User: The target is a nuclear transport factor 2 family protein from Pseudomonadota.

Target sequence: MDEFNMFAERYVAAWNETDAEARRAAIAALWTQDGAQLNKTLEAHGHQAIETRIVNSHNKWVRDAGYLFRSARNADGHHNTVKFSWEMVRPDDGTVVSVGVDFLLLDEEGRILADYQFIEPSRPART

Starting antibody Fv, with heavy (H:) and light (L:) chains each numbered sequentially and target residues left unprefixed: VH: QVQLQQSGAELVKPGASVKLSCKASGYTFTRRSLYWVKQRPGQGLEWIGEITPSSGSTNFNEKFKSKATLTVDKSSSTAYMQLSSLTSEDSAVYYCTRWFFFPYWGQGTLVTVSA VL: DIQMTQSPASLSVSVGETVTITCRASENIGSFLAWYQQKQGKSPQLLVYAASKLLDGVPSRFSGSGSGTQYSLKINSLQSEDFGSYYCQHEIKSPHTFGGGTKLEIK

Predicted starting complex, target first:
């Protein structure tokens, strides 16, 4: 087990978290105060905006569609970076319905300064 | 390859102070927080406090805020914990550990407070 | 501070038995929970992180579960090398407090 995969597991858990207070605490544990979460169509700066981004994704894909996010267990890192893949899966059988990569820049204390998220083009889902 | 090397056992008298060290190697010292844990003989683990080596910033369990002082020496990649006004309740093994990704633990330092 | 209430404080059990140790957090910790094993005279060793993820090399007879405020560590078919002390620890915010521990002894 390497420490980058452990980081990725903690990161992904925030997106699956159903309790608002626990999610808020996880975001503060993971991102710097002015940290960012960015993809091709969205940018969120600061804990409140990141929380809104995560809540919207969680409500759409986890709460309403019944999927879960998981790490692909391929995390790696160097020079205050972490890169890892994630999967959105159907819990019943583990079918992968979406994949992406996050590239993270960390501060000197290992918190996320910027998270560059790359989501693969959508796949058909039967839910 | 990550190692935390702690200083040797201490035998000290009540009322004295002691300074324990934890020398880190195998990673960039300023990129990871360190924290300290107390374990009295036959008892559980108690989280004492943490230090962020890059800034020197600390957070403490309130129980230990007046007992422990945490510092670092960045040039030697060494963290220190000073325990003041020692009593028999301070007799314990003290561990340093690296927080964040994978927890690496030092071997522990036994402190014995004896009149 | 988040308090971690661990039970039982001790167990006397035989090889082959199944053991469950529980840990209750005073507030939701979002699965930021680790389980440690400590052999006498040794530093604690991580077994489980993120509530349910086994560290590589940990035998599959160990499993972690739970969410929110309630978590468990289960050891199926206990082996002689499993005796020692077990601790939960939350990692969601400072201070990262430990449970009171469970001492697992040979009956």

Reply: All structures and binding effects discussed here are computed, not measured.

User: The first trial changes H:serine 57 to lysine and H:phenylalanine 102 to tyrosine. The serine has no steady contact; the phenylalanine lies against Glu3 and Met6. Does this improve recognition?

Reply: Yes, predicted recognition improves greatly, making this the parent, the design that further changes build on. H:Tyr102 keeps both contacts, while H:Lys57 forms a salt bridge with Glu109. That charge pairing plausibly helps, though neither change is tested alone.

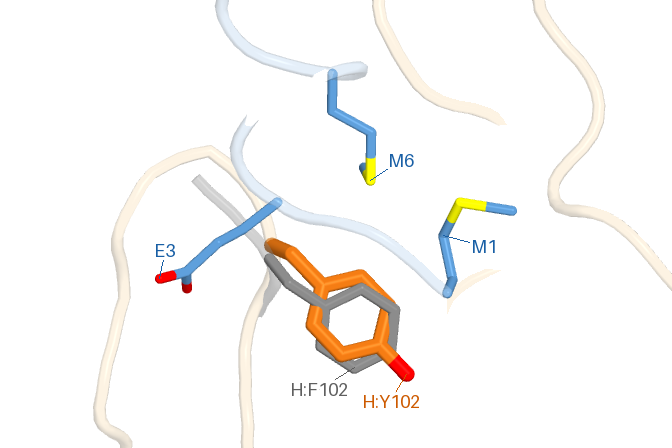
H:phenylalanine 102 to tyrosine near Met1, Glu3 and Met6, with the old side chain gray, the new orange and target residues blue. These views use one predicted model apiece and draw its polar contacts as dashes; the text counts only contacts that most of the models share.

User: Are H:arginine 32 to tyrosine, H:proline 103 to leucine and L:lysine 53 to phenylalanine likely to make it stickier? The arginine pairs with Glu3 and hydrogen-bonds to Asn80, the proline has no lasting contact, and the lysine grazes Glu9.

Reply: No, it is predicted to be less sticky, so the parent stays. L:Phe53 rests against Glu9, H:Leu103 finds no partner, and H:Tyr32 offers Glu3 only a hydrogen bond. Removing two positive charges beside glutamates probably hurts.

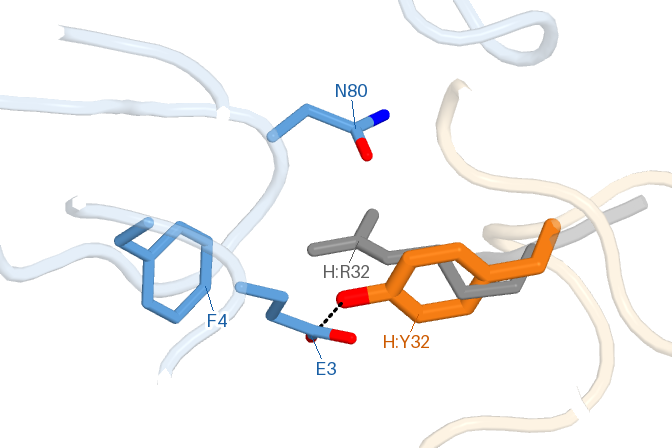
H:arginine 32 to tyrosine, with Glu3, Phe4 and Asn80.

User: How does H:serine 33 to arginine plus L:serine 31 to alanine compare with the parent? The first serine has no stable contact; the second brushes Glu17.

Reply: Predicted affinity matches closely, and neither change is kept. L:Ala31 skims Ala13. H:Arg33 hydrogen-bonds to the Glu109 backbone but sits near Arg111, where repulsion may offset the gain.

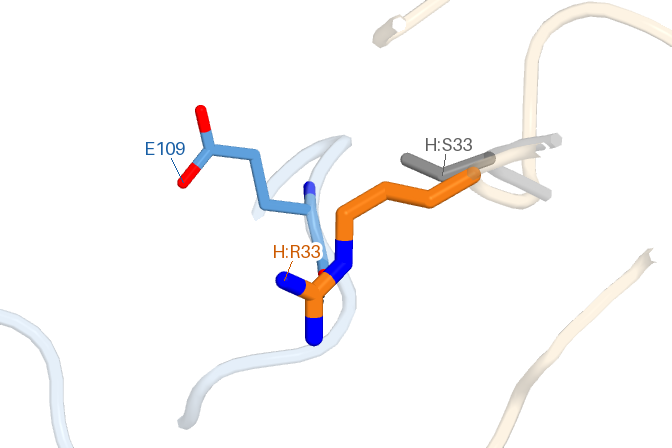
H:serine 33 to arginine, with Glu109.

User: What are H:phenylalanine 100 to leucine, H:tyrosine 104 to tryptophan and L:aspartate 56 to glycine likely to do? The phenylalanine touches Glu3, Phe4, Phe7, Leu106 and Gly110, the tyrosine grazes Glu3, and the aspartate meets Met1 and pairs with Arg73.

Reply: They likely diminish binding sharply, and the parent stands. H:Leu100 retains only Gly110, H:Trp104 still just grazes Glu3, and L:Gly56 loses the salt bridge. Poorer coverage of the hydrophobic patch around Phe7 may contribute.

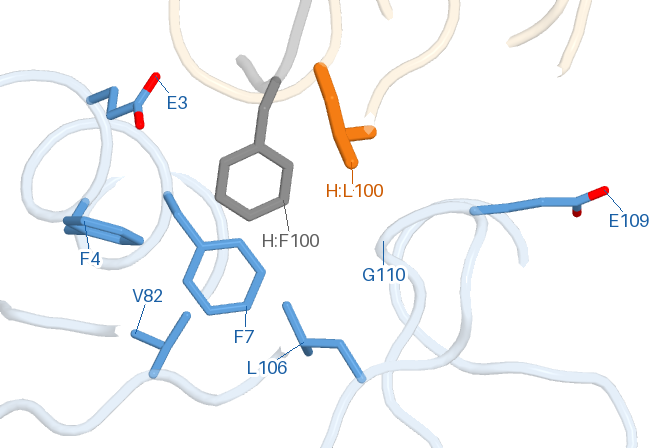
H:phenylalanine 100 to leucine, with Glu3, Phe4, Phe7, Leu106 and Gly110.

User: Does H:phenylalanine 100 to proline with H:proline 103 to leucine improve recognition? The phenylalanine covers that patch, while the proline makes no steady contact.

Reply: Yes, predicted recognition improves, and this becomes the parent. Both new residues touch Glu3, and neighboring H:Trp99 now reaches Phe7 and Gly110. Moving the proline may reshape CDR-H3 so that tryptophan takes over, which would explain why the phenylalanine is dispensable here.

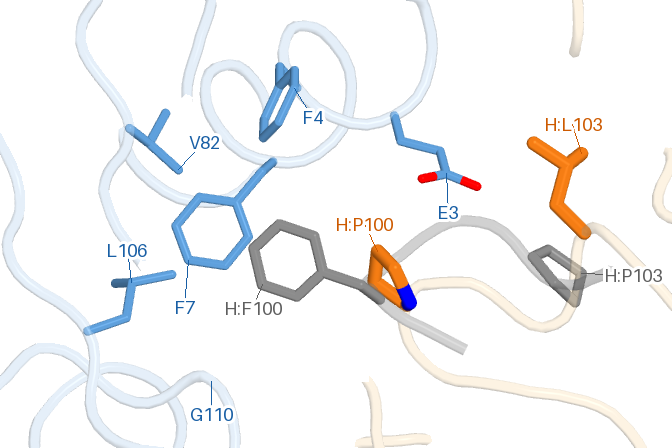
H:phenylalanine 100 to proline and H:proline 103 to leucine, with Glu3, Phe7 and Gly110.

User: Are H:serine 54 to aspartate and L:isoleucine 92 to leucine likely to make it stickier? The serine hydrogen-bonds to Glu108; the isoleucine sits against Ala25 and Ala29.

Reply: No, it is likely far less sticky, so both are dropped. L:Leu92 keeps both alanine contacts, but H:Asp54 puts a negative charge beside Glu108. Repulsion replacing a hydrogen bond is the likelier cause.

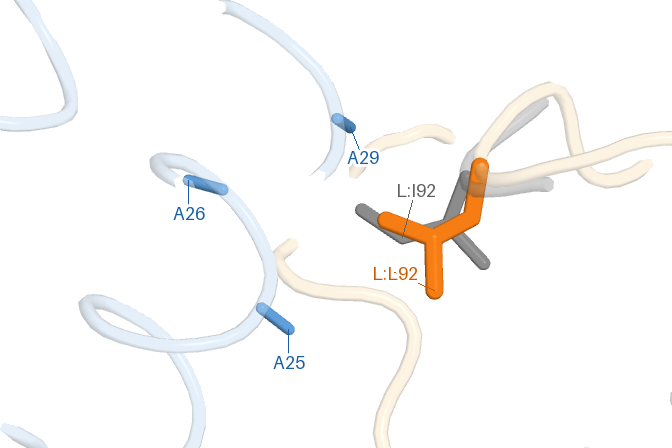
L:isoleucine 92 to leucine, with Ala25, Ala26 and Ala29.

User: How does affinity compare after H:arginine 31 to serine and L:tyrosine 49 to isoleucine? The arginine rests on His79; the tyrosine, a framework residue, touches Met6 and hydrogen-bonds to Glu9.

Reply: The prediction falls far short of the parent, which stays. H:Ser31 only brushes Asn80. L:Ile49 still meets Met6, but its hydrocarbon side chain cannot hydrogen-bond to Glu9, a plausible part of the loss.

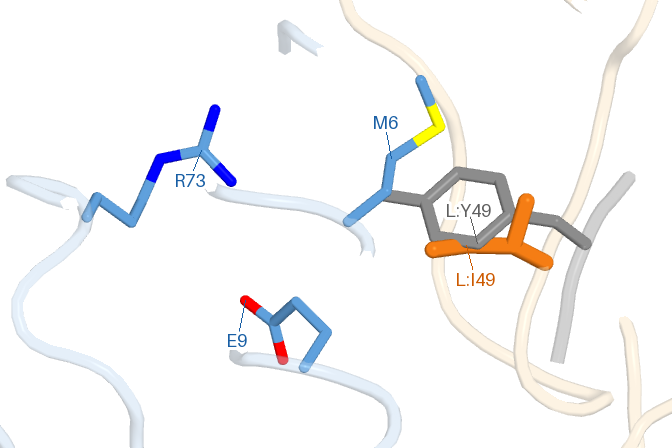
L:tyrosine 49 to isoleucine, with Met6, Glu9 and Arg73.

User: What are H:arginine 98 to phenylalanine and L:leucine 55 to valine likely to do? The arginine forms a salt bridge with Glu3, and the leucine leans on Met6.

Reply: They likely diminish binding, and neither is kept. H:Phe98 has no lasting contact, and the shorter L:Val55 hardly reaches Met6. Each loosens a hold on the target's first helix, so either could be responsible.

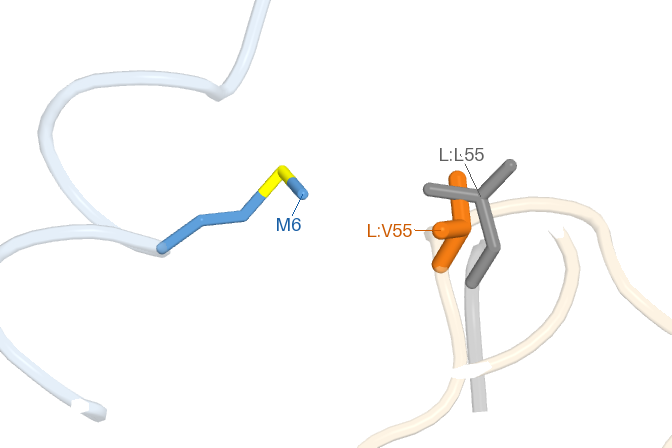
L:leucine 55 to valine, with Met6.

User: Does H:arginine 32 to leucine with L:phenylalanine 32 to aspartate improve recognition? The arginine pairs with Glu3; the phenylalanine lies across Arg10, Ala26, Ala29 and Leu30.

Reply: No, predicted recognition worsens greatly, and the parent remains. No reliable binding arrangement emerges, so the new contacts are unknown. Leucine cannot form the salt bridge, and aspartate presumably suits that largely nonpolar surface poorly.

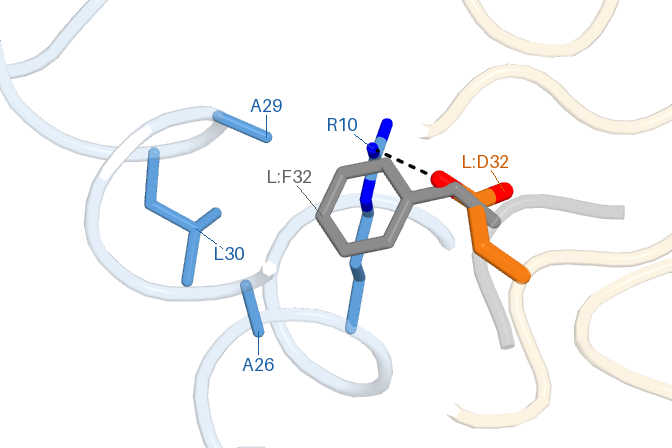
L:phenylalanine 32 to aspartate, with Arg10, Ala26, Ala29 and Leu30.

User: Are H:arginine 31 to glycine and L:isoleucine 92 to alanine likely to make it stickier? The old residues touch His79 and the Ala25–Ala29 pair, respectively.

Reply: No, stickiness is likely about unchanged, and the parent stays. Both replacements only skim the target, though H:Ser33 and H:Asn59 gain hydrogen bonds to the Glu108–Glu109 loop, which may compensate. Neither old side chain seems essential, pointing toward L:Tyr49 in the earlier paired loss.

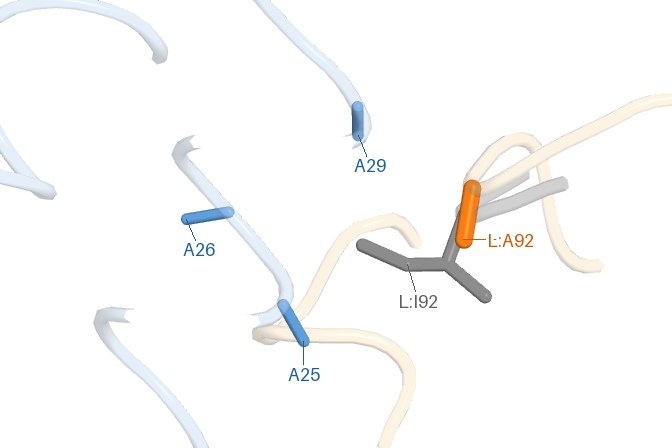
L:isoleucine 92 to alanine, with Ala25, Ala26 and Ala29.

User: How does affinity compare after L:tyrosine 49 to leucine and L:isoleucine 92 to lysine? The tyrosine holds Met6 and Glu9; the isoleucine covers Ala25 and Ala29.

Reply: It is predicted to fall far short, so both are discarded. The modelled complex is too uncertain to assign contacts. Leucine cannot supply the Glu9 hydrogen bond, and lysine may place a charge against nonpolar alanines.

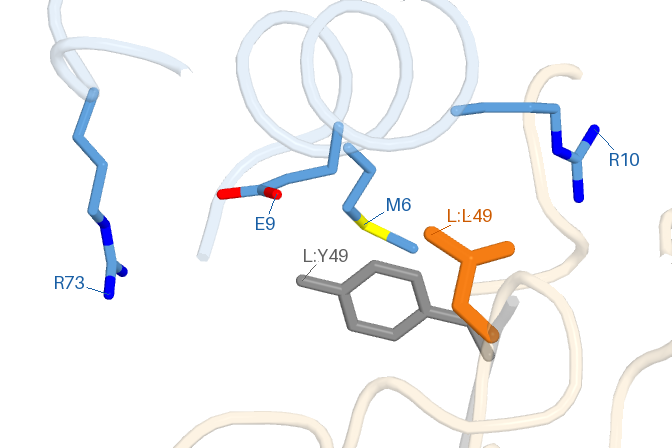
L:tyrosine 49 to leucine, with Met6, Glu9, Arg10 and Arg73.

User: What are H:serine 33 to arginine, H:serine 54 to alanine and L:glutamate 91 to aspartate likely to do? H:Ser33 brushes Glu108 and Glu109, H:Ser54 hydrogen-bonds to Glu108, and the glutamate pairs with Arg10.

Reply: They likely enhance binding, giving a new parent. H:Arg33 again bonds to the Glu109 backbone near Arg111, H:Ala54 rests on Glu108, and the shorter L:Asp91 preserves the salt bridge. The arginine brought no net gain earlier, so its companions or the altered CDR-H3 may matter.

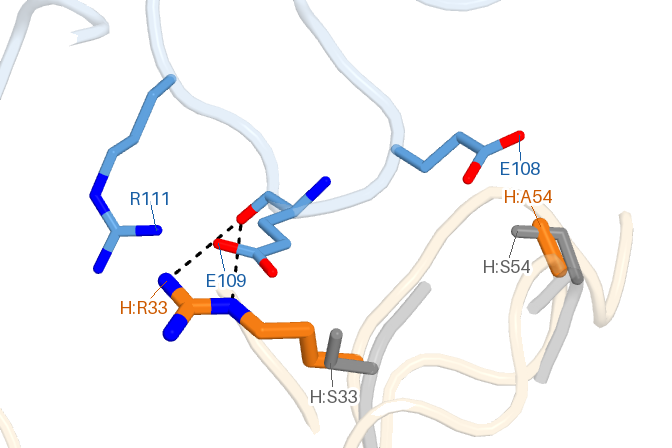
H:serine 33 to arginine and H:serine 54 to alanine, with Glu108, Glu109 and Arg111.

User: Does H:alanine 54 to glutamine with L:aspartate 56 to threonine improve recognition? The alanine touches Glu108; the aspartate now only grazes Arg73.

Reply: No, predicted recognition is essentially unaffected, and the parent is retained. H:Gln54 still contacts Glu108, while L:Thr56 has no steady partner. H:54 seems to accept various uncharged residues, and L:Asp56 appears to contribute little here.

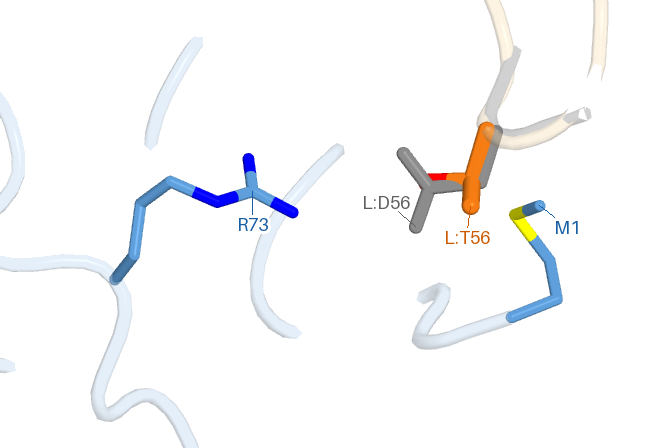
L:aspartate 56 to threonine, with Met1 and Arg73.

User: Are H:arginine 31 to valine and L:tyrosine 49 to histidine likely to make it stickier? The arginine touches His79 and Asn80, hydrogen-bonding to His79; the tyrosine touches Met6 and bonds to Glu9.

Reply: No, it is likely less sticky, so the parent stays. H:Val31 keeps both neighbors but loses the hydrogen bond, and L:Leu55 slips off Met6. L:His49 preserves the tyrosine's contacts, perhaps explaining a milder loss than with isoleucine or leucine.

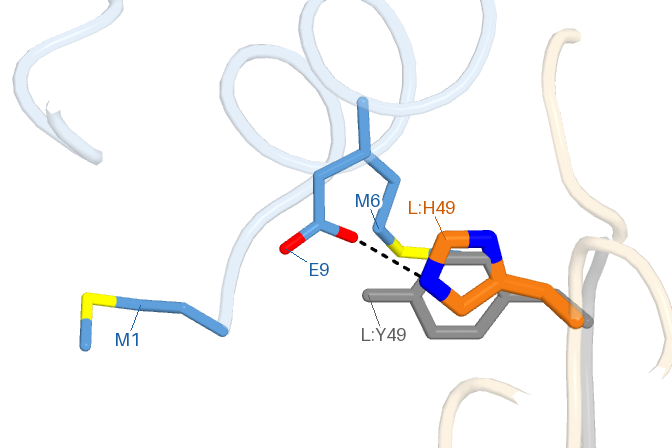
L:tyrosine 49 to histidine, with Met1, Met6 and Glu9.

User: Which design is best overall, and what does this target want?

Reply: The best carries H:Arg33, H:Ala54, H:Lys57, H:Pro100, H:Tyr102, H:Leu103 and L:Asp91. It is predicted to bind far better than the start, with a confidently modelled interface.

Final sequence: VH: QVQLQQSGAELVKPGASVKLSCKASGYTFTRRRLYWVKQRPGQGLEWIGEITPASGKTNFNEKFKSKATLTVDKSSSTAYMQLSSLTSEDSAVYYCTRWPFYLYWGQGTLVTVSA VL: DIQMTQSPASLSVSVGETVTITCRASENIGSFLAWYQQKQGKSPQLLVYAASKLLDGVPSRFSGSGSGTQYSLKINSLQSEDFGSYYCQHDIKSPHTFGGGTKLEIK

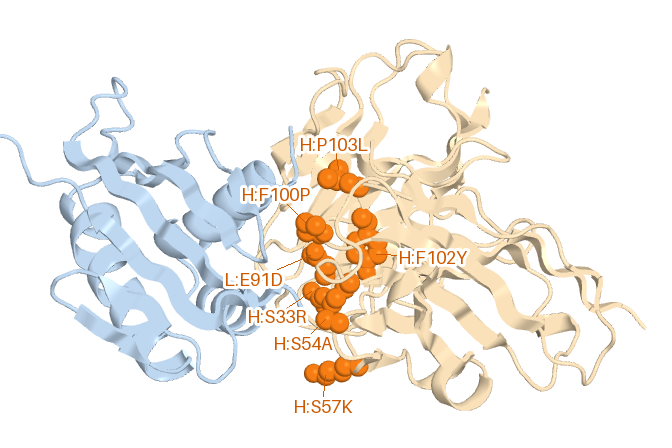
The whole final complex, with the target pale blue, the binder pale orange and side chains differing from the start as orange spheres.

The predictions favor complementary charges: arginines at H:32 and H:98 for Glu3, lysine at H:57 for Glu109, and an acidic L:91 for Arg10. They also favor hydrophobic cover, with H:Trp99 and H:Phe101 on Phe7, H:Leu103 and L:Leu55 on Met6, and L:Phe32 on Ala26, Ala29 and Leu30. Proline at H:100 is favored together with that H:Leu103. L:49 does best as tyrosine, combining a ring with a hydrogen bond to Glu9.

Because changes always come in groups, individual roles remain inferences. With that caveat, the predictions argue against a negative charge at H:54 beside Glu108, charges at L:32 or L:92, aliphatic residues at L:49, and removing either arginine that holds Glu3.